The starting design is a 69-residue minibinder that lays its second and third helices against a largely helical face of its target, a bacterial SCP orthologue domain-containing protein from Propionibacteriaceae.

Target: MVVDLALEELATAERAAMTESVRALTQVLTERYPGRTIEVRIPPYAAVQVGALSAGPSHTRGTPPNVVEFAPETFWELATGRQSWQRAAASGTLTFSGVHAGETARMFPIVKIR

Starting binder: LKMTFSELIRELREEAEELEREGADPRVVAFLRFLADMVELLEPEPGNPGSRRFAEFAERVLERLRRRR

Folding the sequences together gives this model.
């Protein structure tokens, strides 16, 4: 009931829910795209490794690392199909570097809204 | 997890509506709607361990709120 829940308890629950949602979505990604070619980061909630489709399961040593970083809200919007990769990258809430990091765009949306 | 994803989505949204009609804090109402939206988005992947973990989390929140009214 609203009157007995302190705002502190709500804020703690909201943080836990964000953590669990990001972890759930990134776990879906790692199962669909297994490998260690691209690091996907959503600070402070998650960092996972996924495999680029064109490069095989592991990154070649000695080349620049492939990293994609998302603001949490942007990750959510991309995962659910509510925003496009192109708009997110242009707005700066999604950044990536490395030869294969852009292949991550093909991994979104993560979930289907029906 | 005691409920199906579909049942959980419905229960979360019904609780949010009820609390809204009772004048509950808008943040609590929005939080329940967020949980329902997330469960709905994960529903096509119900066998995924992450999907089940989140659904179980959402179910626990719902149960806690219902016990406290």
């Amino acid at each position: 009931m609203v009157v007995d829940l302190a705002l502190e308890e709500l804020a703690t629950a909201e943080r836990a829910a964000m953590t669990e949602s990001v972890r759930a979505l990134t776990q879906v990604l790692t199962e669909r795209y297994p490998g260690r070619t691209i690091e996907v980061r959503i600070p402070p909630y998650a960092a996972v490794q996924v495999g680029a489709l064109s490069a095989g399961p592991s990154h070649t040593r000695g080349t620049p690392p492939n990293v994609v970083e998302f603001a949490p809200e942007t990750f959510w919007e991309l995962a659910t199909g509510r925003q496009s990769w192109q708009r997110a990258a242009a707005s700066g809430t999604l950044t990536f570097s490395g030869v294969h990091a852009g292949e991550t765009a093909r991994m979104f949306p993560i979930v289907k809204i029906r | 997890l005691k409920m199906t994803f579909s049942e959980l989505i419905r229960e979360l949204r019904e609780e949010a509506e009820e609390l809204e009609r009772e004048g509950a804090d808008p943040r609590v109402v929005a939080f329940l709607r967020f949980l329902a939206d997330m469960v709905e988005l994960l529903e096509p992947e119900p066998g995924n361990p992450g999907s089940r973990r989140f659904a179980e989390f959402a179910e626990r929140v719902l149960e806690r709120l219902r016990r406290r009214r």

All structures and outcomes here are computed predictions, untested by experiment.

Binder helix 2 supplies a hydrophobic stripe, in which F31, F34, M38 and L41 cover target residues including L10, A17, L25, W76 and I113. From helix 3, F54 and F57 converge around target A17. Salt bridges join binder R27, E45 and R53 to target E14, R32 and E20, respectively. Each mutant is compared with the parent, the best design so far, and its mutations are kept only if it improves on that parent.

Following S to L at position 51, the binder is predicted to bind more weakly. The serine, in helix 3, only grazes target A24 and V28. Leucine may crowd this spot, but the mutant cannot be placed reliably enough to tell.

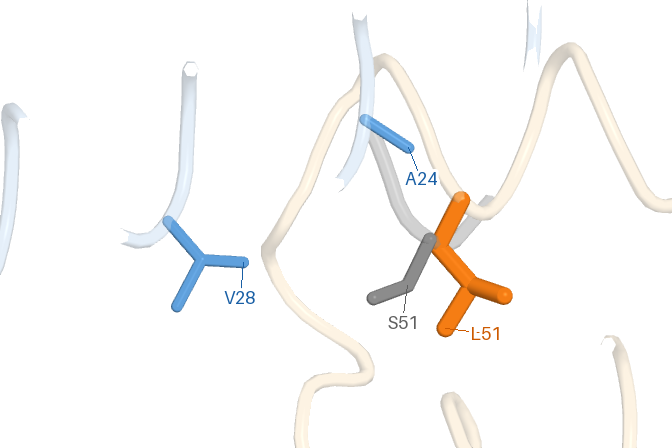
S to L at position 51, with the old side chain gray, the new one orange, and target A24 and V28 blue. Each close-up shows one of several predicted models, with close polar atoms joined by dashes; the text follows the consensus of the predictions, so the two can differ.

Consider E to R at position 40. Predicted affinity is essentially unchanged. The glutamate in helix 2 has no consistent partner, and arginine merely brushes target I113.

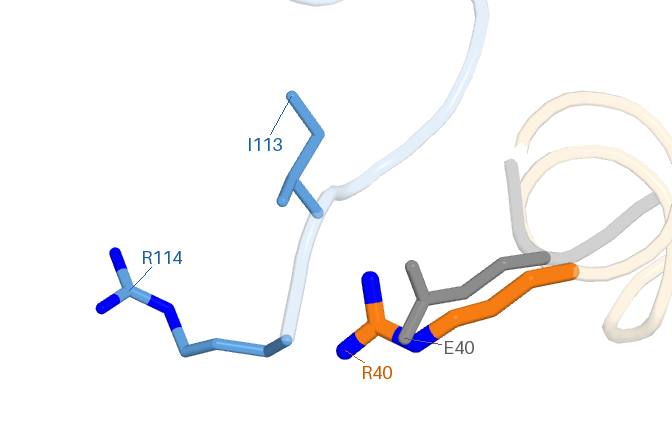
E to R at position 40, with target I113 and R114.

The modelled interface after E to Y at position 45 is far more stable. This loop residue trades its salt bridge with target R32 for packing against both V28 and R32, and binder N48 gains a hydrogen bond to the backbone of target Q27. A ring probably suits the site because it can cover both a valine and the long arginine side chain. This mutant becomes the parent.

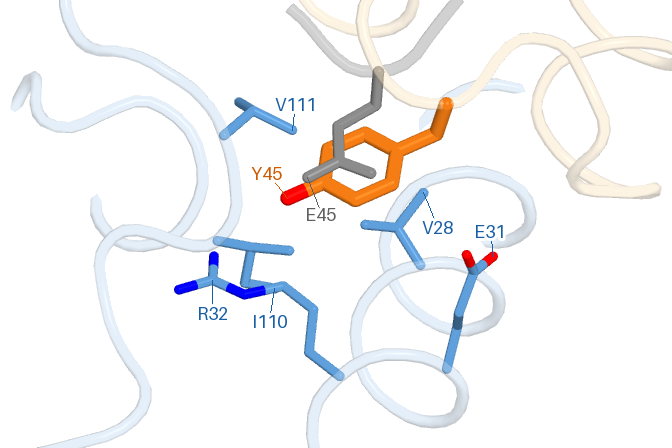
E to Y at position 45, with target V28, E31 and R32.

Following F to R at position 31 and G to A at position 50, predicted binding is far weaker, with no dependable pose. F31 rests against target L10, A13, E14 and A17, while G50 skims target A24 and Q27. Burying a charge in the mostly nonpolar patch could be costly, but the added methyl at 50 may also contribute.

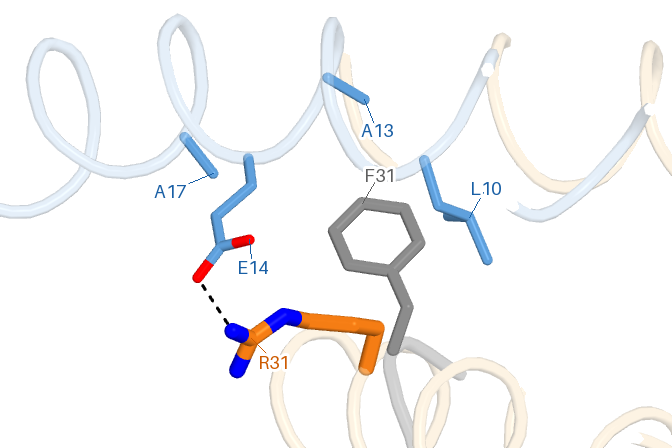
F to R at position 31, with target L10, A13, E14 and A17.

Consider R to F at position 60. Computed affinity is neither clearly raised nor lowered. The arginine in helix 3 makes no lasting contact, and the ring only just reaches target M1 and V2, while binder F57 loses touch with target E20.

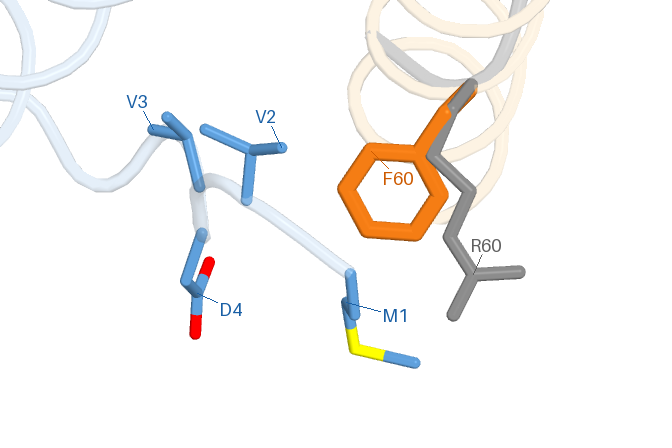
R to F at position 60, with target M1 through D4.

The interface after F to P at position 31 is predicted to be far less stable. Of the ring's partners, proline keeps only target L10. The pose shifts, and binder R27 loses its salt bridge to target E14. Lacking a backbone amide hydrogen, proline probably also disturbs helix 2.

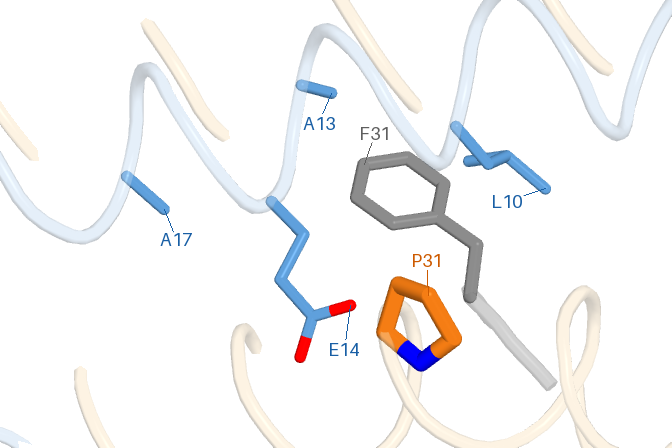
F to P at position 31, with target L10, A13, E14 and A17.

Following R to D at position 27 and Y to F at position 45, the binder is expected to bind about as strongly as before. D27 gives up the bridge to target E14 and most contact with L10, while F45 still covers target V28 and R32. Unless the effects offset each other, neither that bridge nor the tyrosine hydroxyl seems essential.

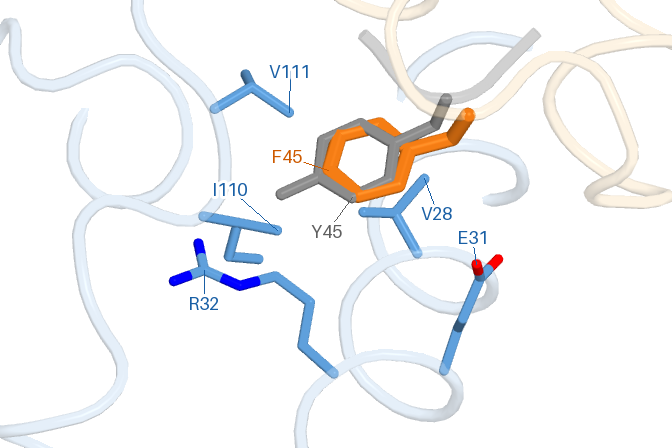
Y to F at position 45, with target V28, E31 and R32.

Consider D to Q at position 37. Predicted affinity stays level. The aspartate sits at the fringe of target R82 and R114, and glutamine forms a hydrogen bond to R82. Such bonds compete with water, which may explain the lack of gain.

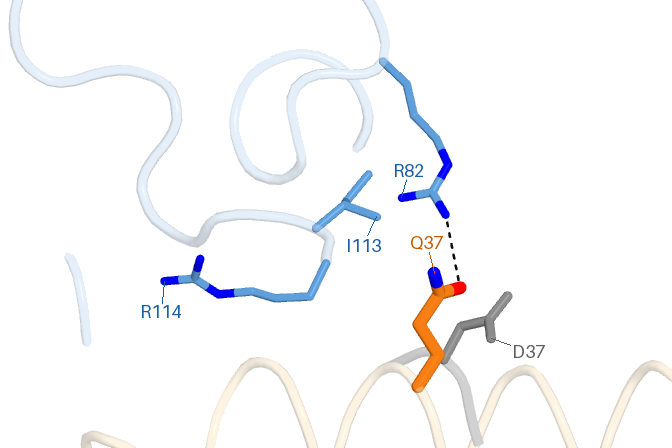
D to Q at position 37, with target R82, I113 and R114.

The modelled interface after R to Y at position 68 is about as stable as before. Unlike the arginine, which has no regular partner, tyrosine lies against target M1 and V2. Chain ends are often mobile, so covering this one may be worth little.

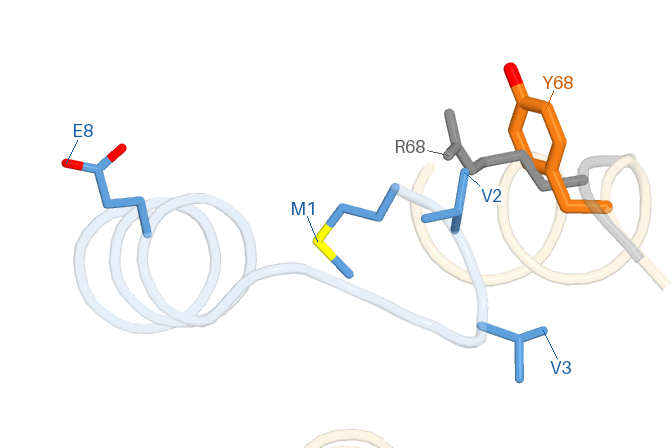
R to Y at position 68, with target M1, V2, V3 and E8.

Following L to F at position 35, predicted binding is far weaker. Leucine hardly reaches target A17, whereas phenylalanine presses against it. Elsewhere, binder L41 and Y45 lose target T80 and R32, respectively, and binder N48 loses its bond to the target Q27 backbone. The extra bulk may act as a wedge, gaining local contact at the expense of distant ones.

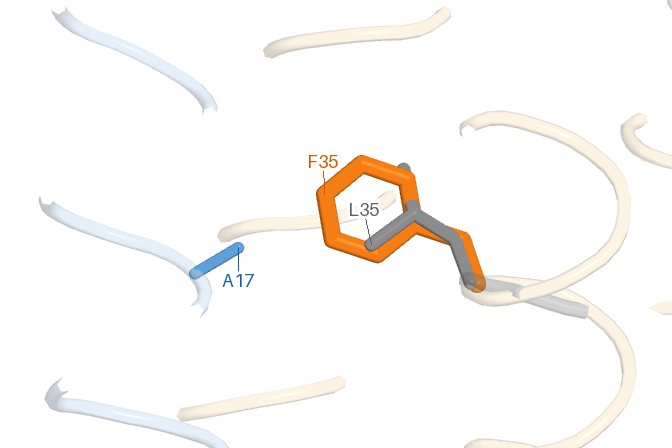
L to F at position 35 beside target A17, with the old binder laid onto the new pose.

Consider M to Q at position 38 with Y to F at position 45. Computed affinity is sharply lowered. M38 nestles among target S21, L25 and W76; glutamine hydrogen-bonds to S21 but loses L25. F45 keeps its partners and adds target I110 and V111, while binder N48 loses its bonds to target Q27 and E31. Since F45 is tolerated alongside D27, a polar amide in a greasy pocket is the likelier cause, though neither mutation is isolated.

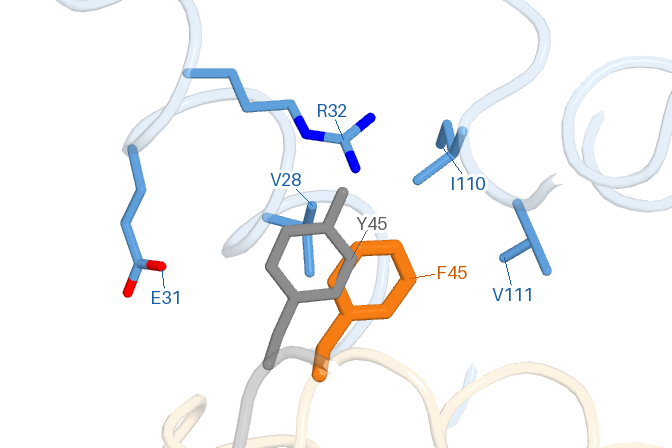
Y to F at position 45, with target V28, R32, I110 and V111.

The interface after F to W at position 57 is predicted to be about equally stable. The larger ring keeps target A16, A17 and E20 and adds A13. However, binder M38 and R53 lose packing with target W76 and E20, respectively, perhaps cancelling the gain.

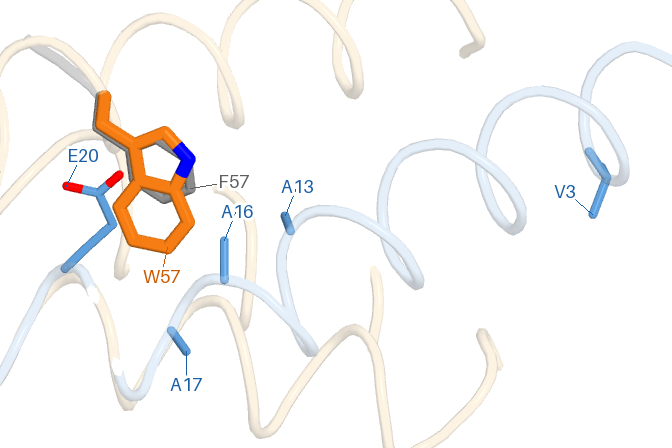
F to W at position 57, with target A13, A16, A17 and E20.

Following M to K at position 38, the binder is expected to bind far more weakly. No trustworthy pose emerges, but lysine would bring a charge to methionine's place beside target L25 and W76. Together with the glutamine mutant, this suggests that the pocket needs a nonpolar occupant.

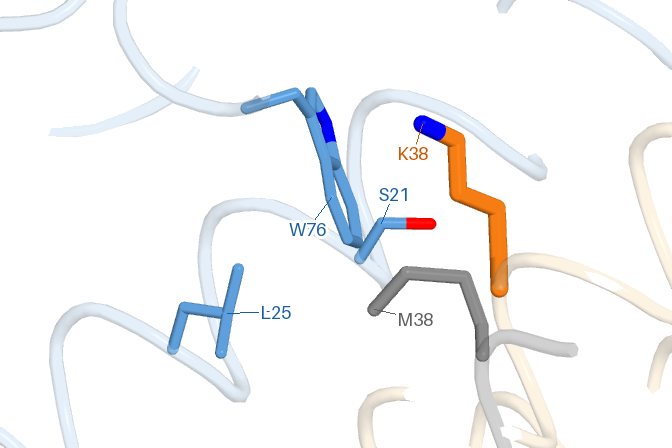
M to K at position 38, with target S21, L25 and W76.

Consider V to S at position 28 with F to K at position 54. Predicted affinity falls steeply, and the binder's placement becomes uncertain. In the parent, V28 only brushes target L10, whereas F54 lies over target E20 and S21. Losing the ring plausibly matters more, although this pair cannot separate the effects.

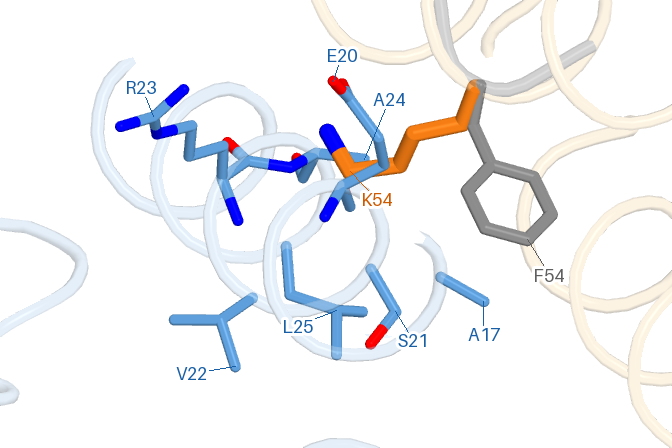
F to K at position 54, with the mutant laid onto the parent's pose near target A17, E20, S21 and A24.

The modelled interface after F to H at position 54 is far less stable. Histidine retains a ring, yet no reliable pose shows it taking over the contacts with target E20 and S21. Because it is smaller and more polar, the site appears to need hydrophobic bulk.

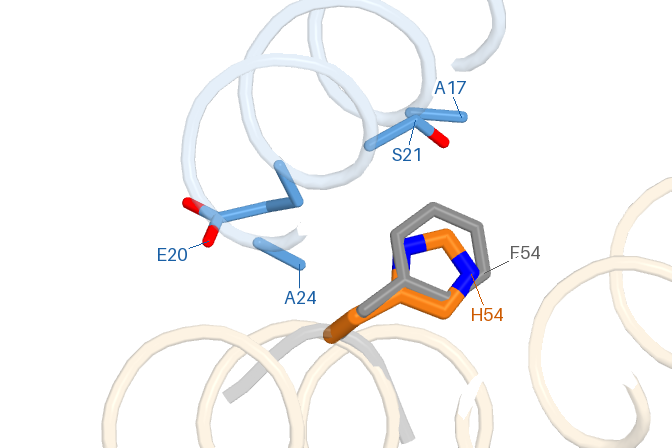
F to H at position 54, with target A17, E20, S21 and A24.

Following F to I at position 31, predicted binding is about as strong as before. Isoleucine holds target L10 and E14 but releases A13 and A17, while binder F34 settles against target A17 and S21. An aliphatic side chain seems sufficient, perhaps because its neighbour compensates.

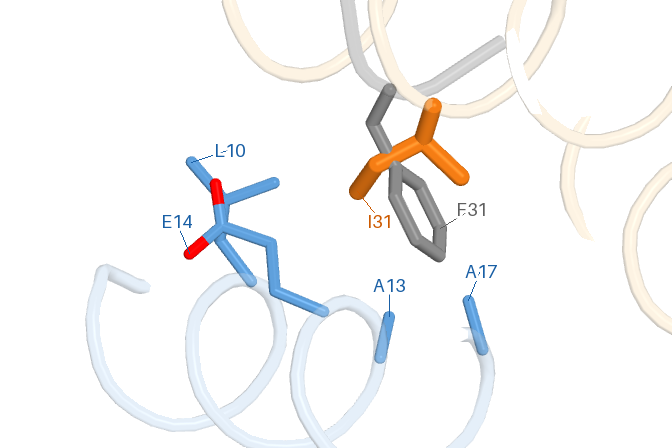
F to I at position 31, with target L10, A13, E14 and A17.

Consider F to M at position 31 with R to A at position 68. Computed affinity is raised. Methionine keeps target L10, A13 and E14, leaving A17 to binder F34. Position 68, previously unengaged, gains a backbone-to-backbone hydrogen bond with target D4. A more pliable side chain or a closer approach of helix 3 could each help, so neither takes sole credit. Both join Y45 in the parent.

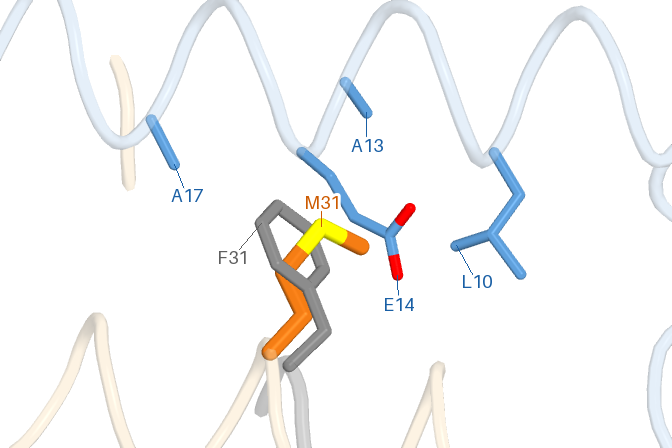
F to M at position 31, with target L10, A13, E14 and A17.

The interface after L to A at position 41 is predicted to be more stable. Alanine loses target K112 but still meets V111 and I113. Meanwhile binder D37 gains contact with target I113 and R114, and binder R13 reaches R114 too. The smaller side chain may let the target's tail draw closer, and the mutation is kept.

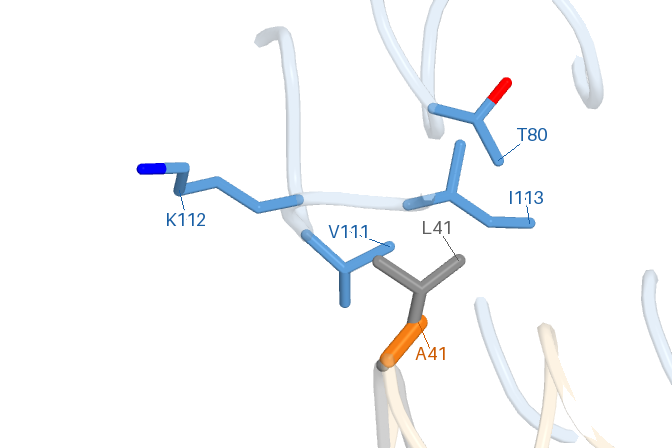
L to A at position 41, with target V111, K112 and I113.

The best design overall carries M31, A41, Y45 and A68. Its interface is confidently modelled, and it is predicted to bind far better than the start.

Final binder: LKMTFSELIRELREEAEELEREGADPRVVAMLRFLADMVEALEPYPGNPGSRRFAEFAERVLERLRRAR

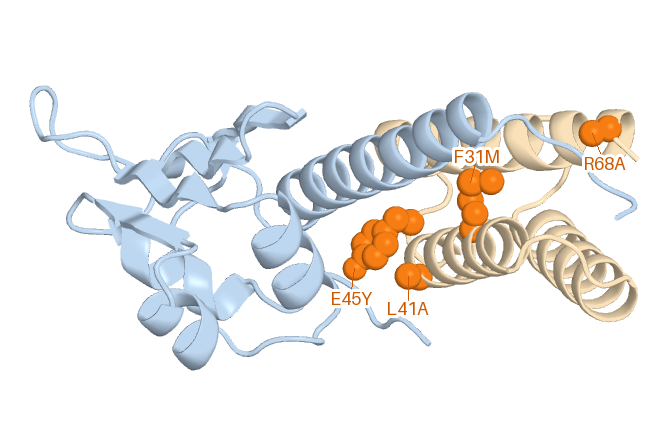
The final complex, with the target pale blue, the binder pale orange, and side chains that differ from the start as orange spheres.

Against this target, the predictions favor a nonpolar core on binder helices 2 and 3. That means methionine at 38 beside target L25 and W76, phenylalanine at 54 over target E20 and S21, and supporting rings at 34 and 57. Position 31 accepts methionine, isoleucine or phenylalanine. The predictions also favor an aromatic residue at 45 against target V28 and R32, and a small one at 41 facing the target's tail.

They disfavor polar or charged replacements at 38 and 54, proline and probably arginine at 31, and extra bulk at 35 or 51. New side-chain contacts at the rim, from binder positions 37, 40, 60 or 68, bring little predicted benefit on their own.